The starting design is a nanobody directed against a helix-turn-helix type 11 domain-containing protein from Cytophagales.

Target sequence: MSKAMGGLKYFERTKYLLELIEKERTGRPRELAHKLNVSERTIYRIIEELRIHSTNEITFSEEKKSYIFK

Starting design: EVQLLESGGGEVQPGGSLRLSCAASGFTVSDNFMSWYRQAPGKQREWVSTIWGKYFKTYAESVKGRFTISRDNAKNTLYLQMSSLRAEDTAVYYCAKTPVTFDGSLVIVPEYWGQGTLVTVKP

The two are predicted to dock like this:
Amino acid sequence: MSKAMGGLKYFERTKYLLELIEKERTGRPRELAHKLNVSERTIYRIIEELRIHSTNEITFSEEKKSYIFK
Amino acid sequence: EVQLLESGGGEVQPGGSLRLSCAASGFTVSDNFMSWYRQAPGKQREWVSTIWGKYFKTYAESVKGRFTISRDNAKNTLYLQMSSLRAEDTAVYYCAKTPVTFDGSLVIVPEYWGQGTLVTVKP
């Protein structure tokens, strides 16, 4: 049922993003945007929302080329 | 069938501590966003805290620094460690399975609820 999959897809996308951050495998914002099928601007907005809520700091690591929990 | 069973509530003096537990069945806690909510008498149910994974934990401003959400994946159990309790923390506390999505902002969506456990902080 594709309609339920649409809503479920959004929930799974949020989990997938957090998994990528925990694994330190997001890539740069542009790459992450392609992985999540959203704009780069949306990536910056999602990351800022996660920073506001997360007690663990989220930073971009140039070494890992990824967002990471610090 | 999804079931959530809260326990650990009781009466406590101001400044005291309690640890709430939520035993889950019918799904895996570690694969899901989990939350605590609370409802004081005569008030709307309010969000308290959400956890996903090892590092993503978030709290309502009113409890930040005093409450700690955690989980034990082997026991499929969610916890809320409460400290520095105040009279305004008196409420029924609910465990919830709460998918989180992004729709212009983060949205926490309560899907399943437990029956609740009462926490009373004496005046």

Numbering is sequential along each chain. All structures and outcomes described here are computed predictions rather than experimental measurements.

The binder's CDR1 and CDR2 cover the helical stretch from target T14 to E22, and CDR2 also pairs with the backbone of the target loop at T55. CDR3 reaches target Y10 and F11 and the helical face from R45 to H53.

## Candidate 1: V100T

V100 in CDR3 only grazes target F11 and T14. Relative to the starting design, V100T greatly lowers predicted affinity and is not kept. No reliable bound arrangement emerges. Threonine resembles valine in shape, so its polar hydroxyl may be the difficulty.

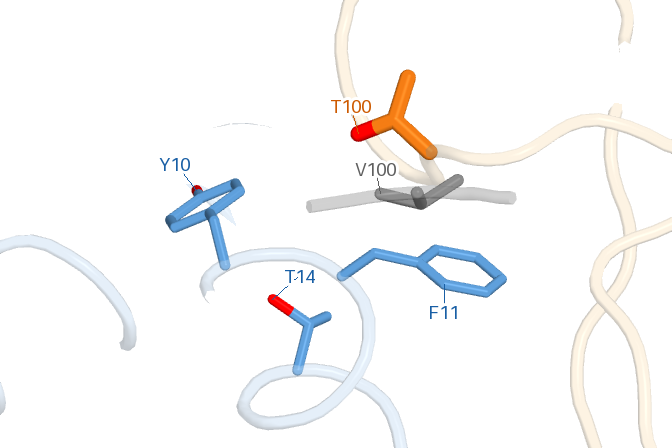
V100T beside target Y10, F11 and T14, with the old side chain gray, the new one orange and target residues blue. Throughout, dashed lines are the polar contacts of just the one model drawn; some don't hold up in repeat predictions, and the text doesn't count them.

## Candidate 2: V100I

V100I adds one carbon to the same valine near target F11 and T14. The predicted consequence is a large loss of binding, and valine stays. The binder cannot be placed with confidence, suggesting that size matters here as well as polarity.

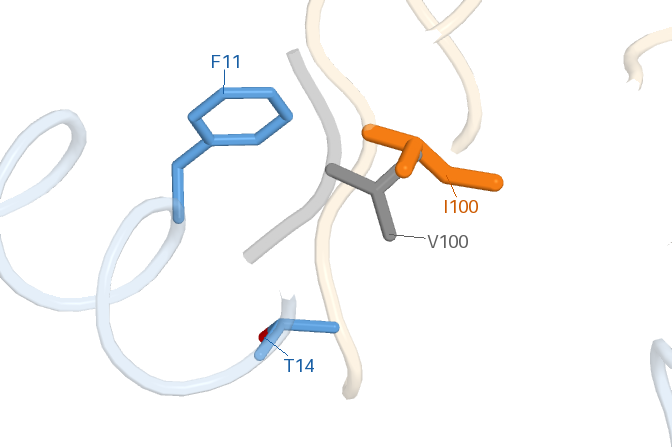
V100I with target F11 and T14.

## Candidate 3: K57Y

K57 in CDR2 pairs its backbone with that of target T55. K57Y appears strongly detrimental to modelled binding and is dropped. The complex is left undefined. Tyrosine could make the same backbone bonds, but its ring may disturb their alignment, or the lost charge may matter.

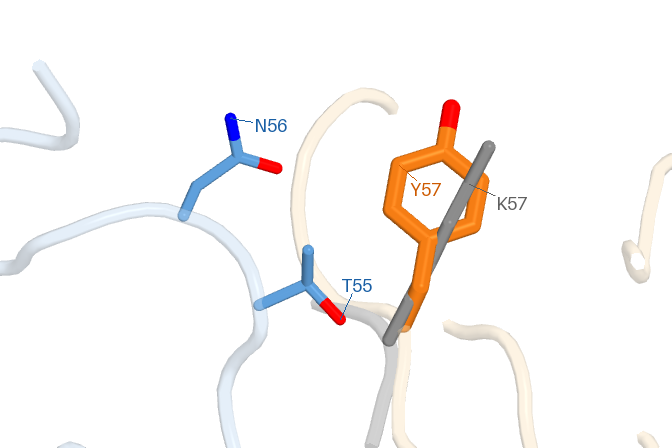
K57Y with target T55 and N56.

## Candidate 4: S105Y

S105 in CDR3 lightly brushes target E49. According to the model, S105Y probably boosts affinity, and this becomes the best design so far. The tyrosine rests against target E49. The gain could reflect that contact or simply the removal of serine from the loop.

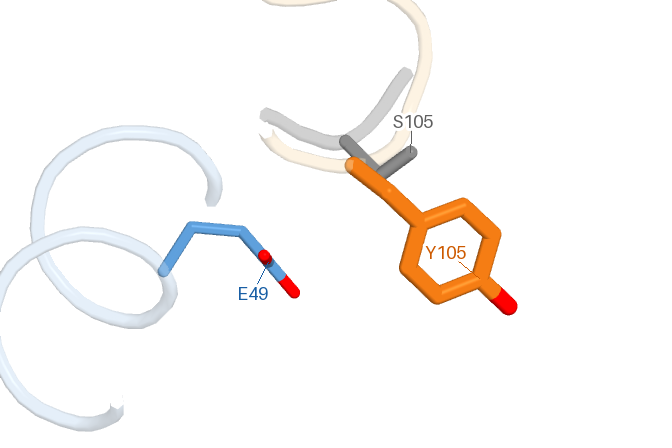
S105Y with target E49.

## Candidate 5: F33E and Y105N

F33E replaces a CDR1 ring lying on target T14, K15 and L18, while Y105N replaces the tyrosine on target E49. The pair is predicted to be strongly affinity-reducing and is discarded. No dependable pose results. Burying a charge beside target L18 is plausibly costly, although neither substitution is isolated.

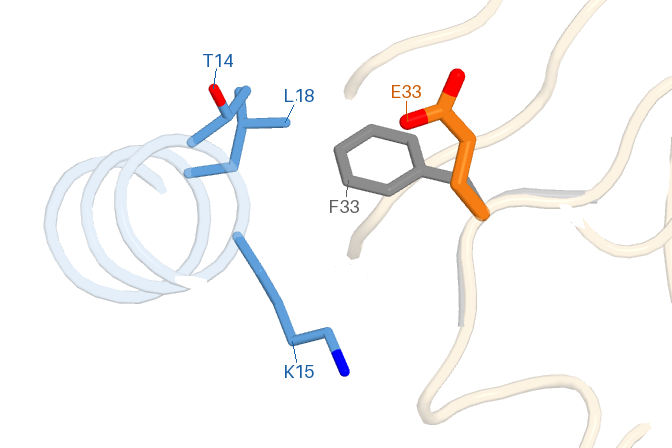
F33E, with the variant laid onto the earlier design's pose, beside target T14, K15 and L18.

## Candidate 6: Y105G

Y105G removes the CDR3 side chain resting on target E49. Its predicted influence on binding is roughly neutral, and the best design so far keeps tyrosine. Glycine scarcely reaches target E49. Binder F102 trades target R45 for T14 and L50, while binder L106 loses its packing against target E49 and L50. The ring seems dispensable, perhaps because a flexible loop can compensate.

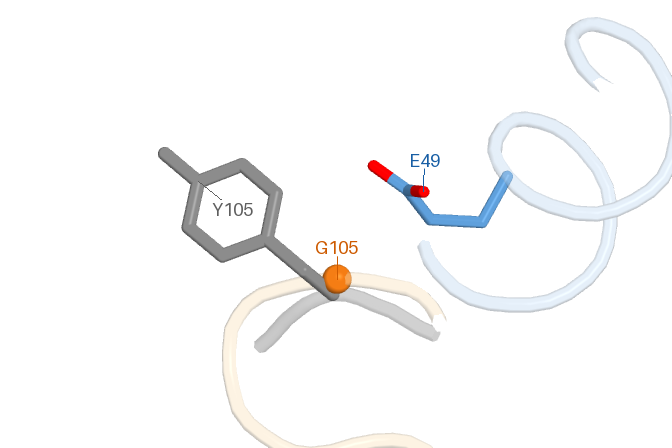
Y105G with target E49.

## Candidate 7: F56Y

F56 in CDR2 nestles among target L18, L50, H53, S54 and F69. Against the best design so far, F56Y sharply lowers predicted affinity and is rejected. The binder's placement becomes uncertain. This largely hydrophobic pocket probably offers the added hydroxyl neither room nor a suitable partner.

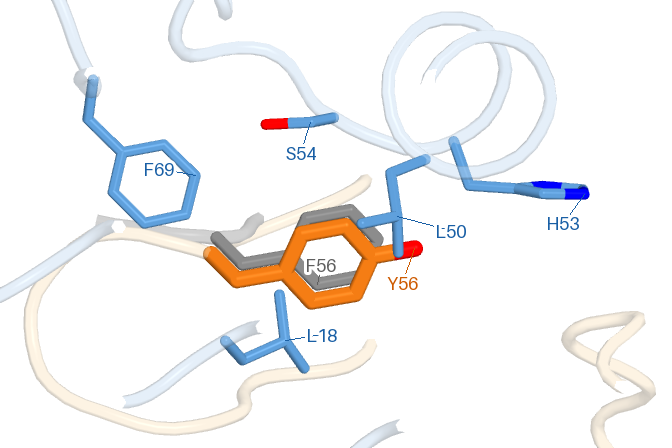
F56Y with target L18, L50, H53, S54 and F69.

## Candidate 8: W52Y

W52 in CDR2 lies across target K15, L18 and E19. W52Y brings a gain in predicted binding and is carried forward with S105Y. Tyrosine preserves the packing and hydrogen-bonds to target E19, while binder Y55 gains a backbone hydrogen bond with target N56. A ring tipped with a hydroxyl seems well suited to a nonpolar patch bordered by a carboxylate.

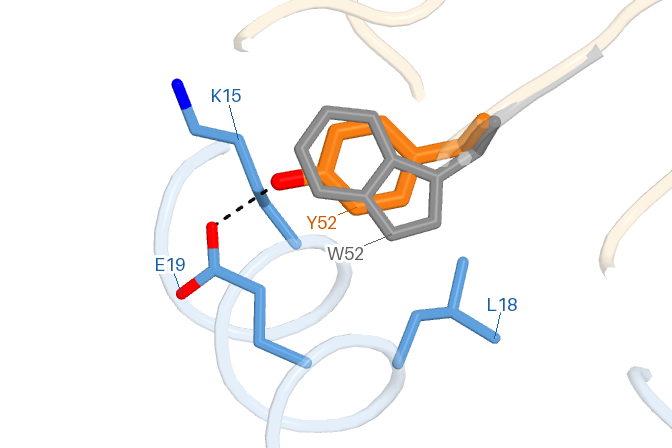
W52Y with target K15, L18 and E19.

## Candidate 9: L106Y

L106 in CDR3 sits against target E49, L50 and H53 and makes a backbone hydrogen bond with that glutamate. L106Y appears highly detrimental to computed binding, so leucine remains. Tyrosine instead meets target K3, and contacts shift across CDR2 and CDR3. The ring is probably too bulky for the leucine's site.

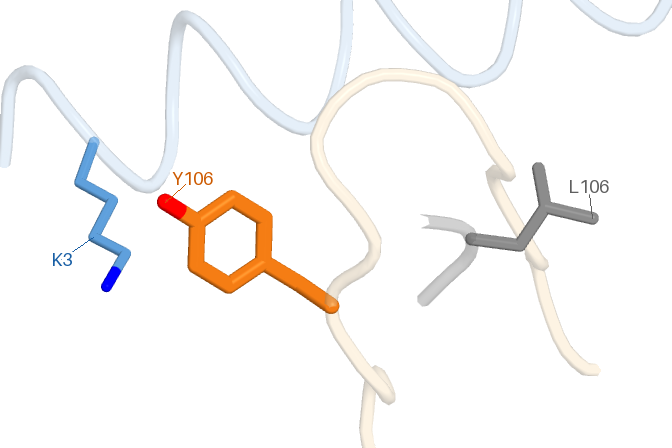
L106Y with target K3, the old binder laid onto the new pose.

## Candidate 10: V109T

V109 in CDR3 leans on target F11. The model indicates that V109T probably lowers affinity by a wide margin, and it is set aside. Threonine makes no lasting contact, and binder T101 also leaves target F11 amid wider rearrangement. That aromatic surface seems to favor a nonpolar neighbor.

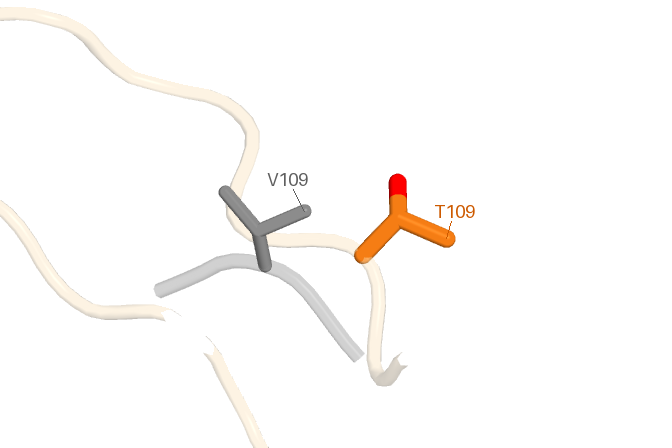
V109T, the old binder laid onto the new pose, with no target residue close enough to draw.

## Candidate 11: Y52K

Binder Y52 covers target K15, L18 and E19 and hydrogen-bonds to the glutamate. Y52K is predicted to be strongly affinity-reducing and is not retained. No convincing complex is obtained. Although lysine might pair with target E19, it probably sacrifices ring packing and may be repelled by target K15.

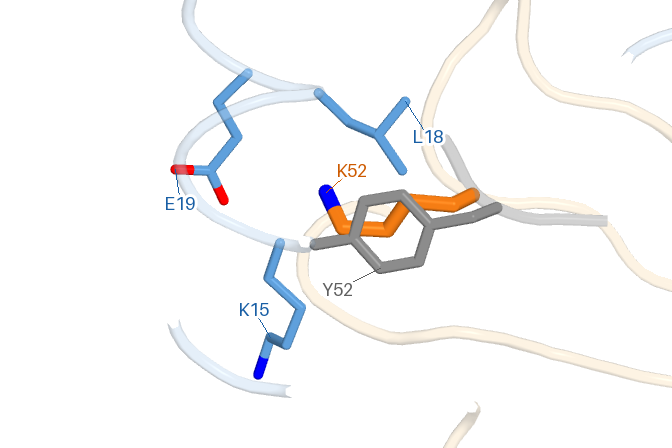
Y52K with target K15, L18 and E19.

## Candidate 12: F56Y

F56Y, now in a binder carrying Y52, again alters the ring among target L18, L50, H53, S54 and F69. It strongly disfavors predicted binding, and phenylalanine stays. The pose is again unresolved, supporting the inference that this pocket tolerates a hydroxyl poorly.

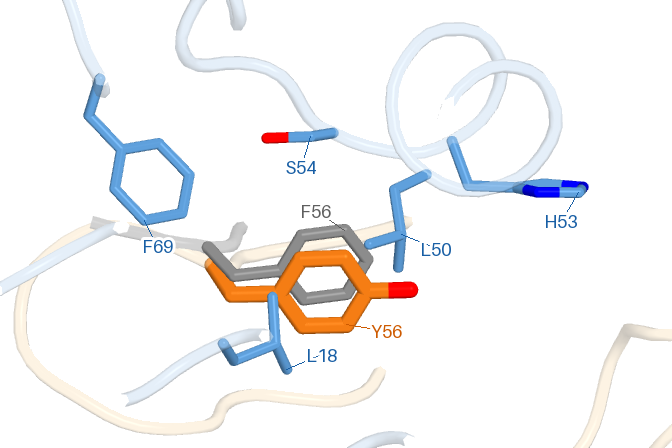
F56Y among target L18, L50, H53, S54 and F69.

## Candidate 13: K57R and T58S

In CDR2, K57 pairs with the backbone of target T55, and T58 touches target H53 and hydrogen-bonds to its backbone. Relative to the best design so far, K57R with T58S raises predicted affinity, and both are carried forward. The new residues keep those interactions. Binder V100 gains packing against target T14, while binder F56 loses target L50 and F69. These contacts do not clearly explain the gain, and neither substitution can be credited alone.

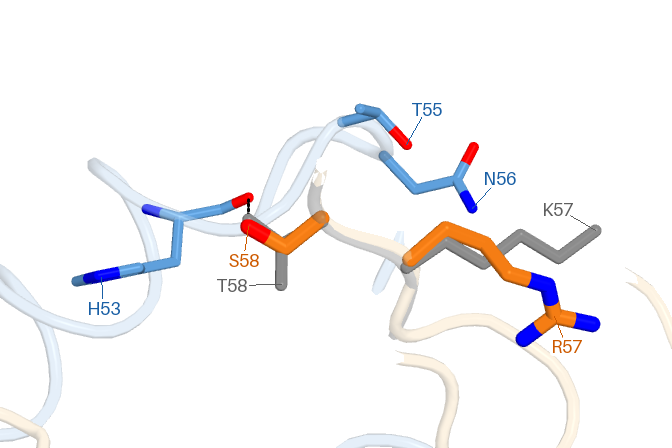
K57R and T58S with target H53, T55 and N56.

## Candidate 14: S58G and F102V

S58G removes the CDR2 hydroxyl bonded to target H53, and F102V shrinks the CDR3 side chain on target R45, I46 and E49. The result is a large predicted loss of binding, and neither is kept. No trustworthy pose remains. The missing hydrogen bond, the smaller packing surface or both could be responsible.

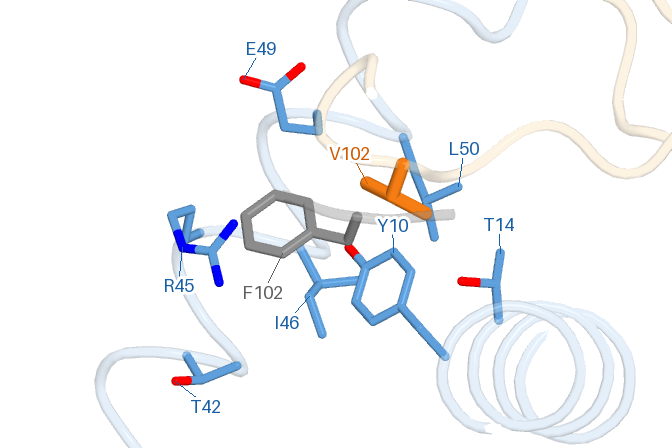
F102V with target Y10, T14, T42, R45, I46, E49 and L50.

## Candidate 15: Y52F and V109T

Y52F removes the hydroxyl bonded to target E19, while V109T changes the valine on target F11. Together they appear very detrimental to modelled binding and are discarded. Phenylalanine keeps the packing without the hydrogen bond, threonine finds no stable contact, and binder F33 and V100 lose target T14. Because V109T was already damaging alone, the cost of Y52F is uncertain.

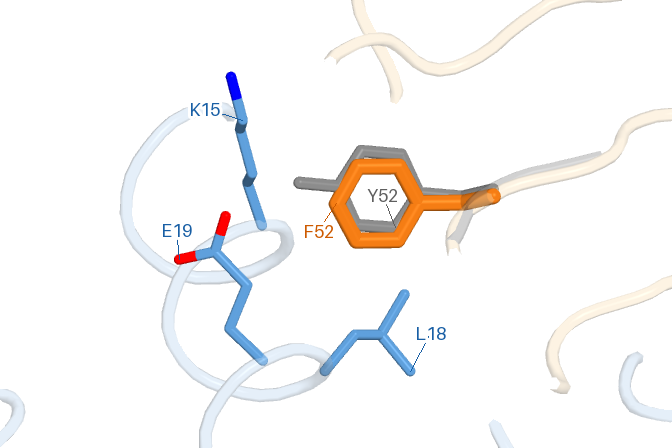
Y52F with target K15, L18 and E19.

## Candidate 16: G53Y

G53 in CDR2 makes only glancing contact with target E22. According to the model, G53Y probably lowers affinity greatly, and glycine is retained. The binder has no well-defined placement. A large ring may crowd the interface, or the turn may need glycine's backbone freedom.

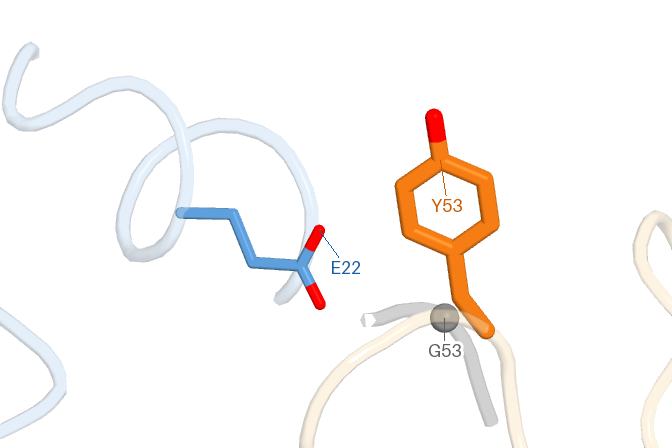
G53Y with target E22.

## The resulting design and the target's preferences

Candidate 13, carrying W52Y, K57R, T58S and S105Y, is the best of the series. Its predicted binding ranks far above that of the start, and its interface is modelled with confidence.

Final design: EVQLLESGGGEVQPGGSLRLSCAASGFTVSDNFMSWYRQAPGKQREWVSTIYGKYFRSYAESVKGRFTISRDNAKNTLYLQMSSLRAEDTAVYYCAKTPVTFDGYLVIVPEYWGQGTLVTVKP

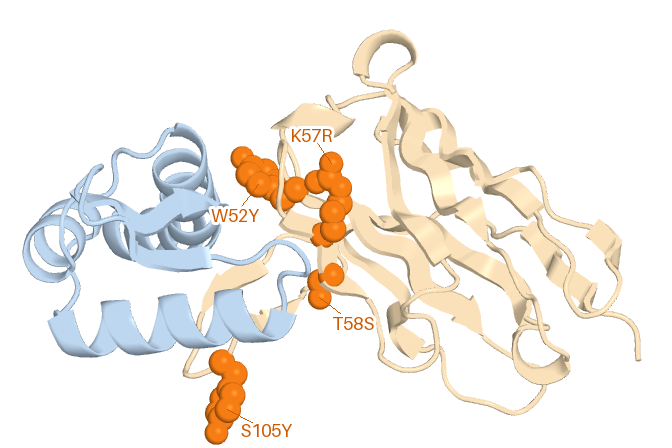
The final complex, with the target pale blue, the binder pale orange and side chains that differ from the start as orange spheres.

The predictions favor a hydrophobic core in the interface, with binder F33 and F56 around target L18, binder F102 and L106 along the helix bearing target E49, and binder V109 on target F11. The evidence for binder F33 and F102 is less direct, since each changes only alongside another substitution.

Around this core, they favor tyrosine at binder position 52, which both packs and hydrogen-bonds to target E19. Arginine and serine together suit binder positions 57 and 58, where they engage the target backbone. Binder position 105 is more permissive, with tyrosine preferred to serine and glycine doing about as well as tyrosine.

The predictions argue against tyrosine at binder positions 53, 56, 57 and 106, lysine at 52, threonine at 109, and even conservative replacements of V100. A polar group appears useful where the target offers it a partner, while the nonpolar sites favor side chains of closely matched size and character.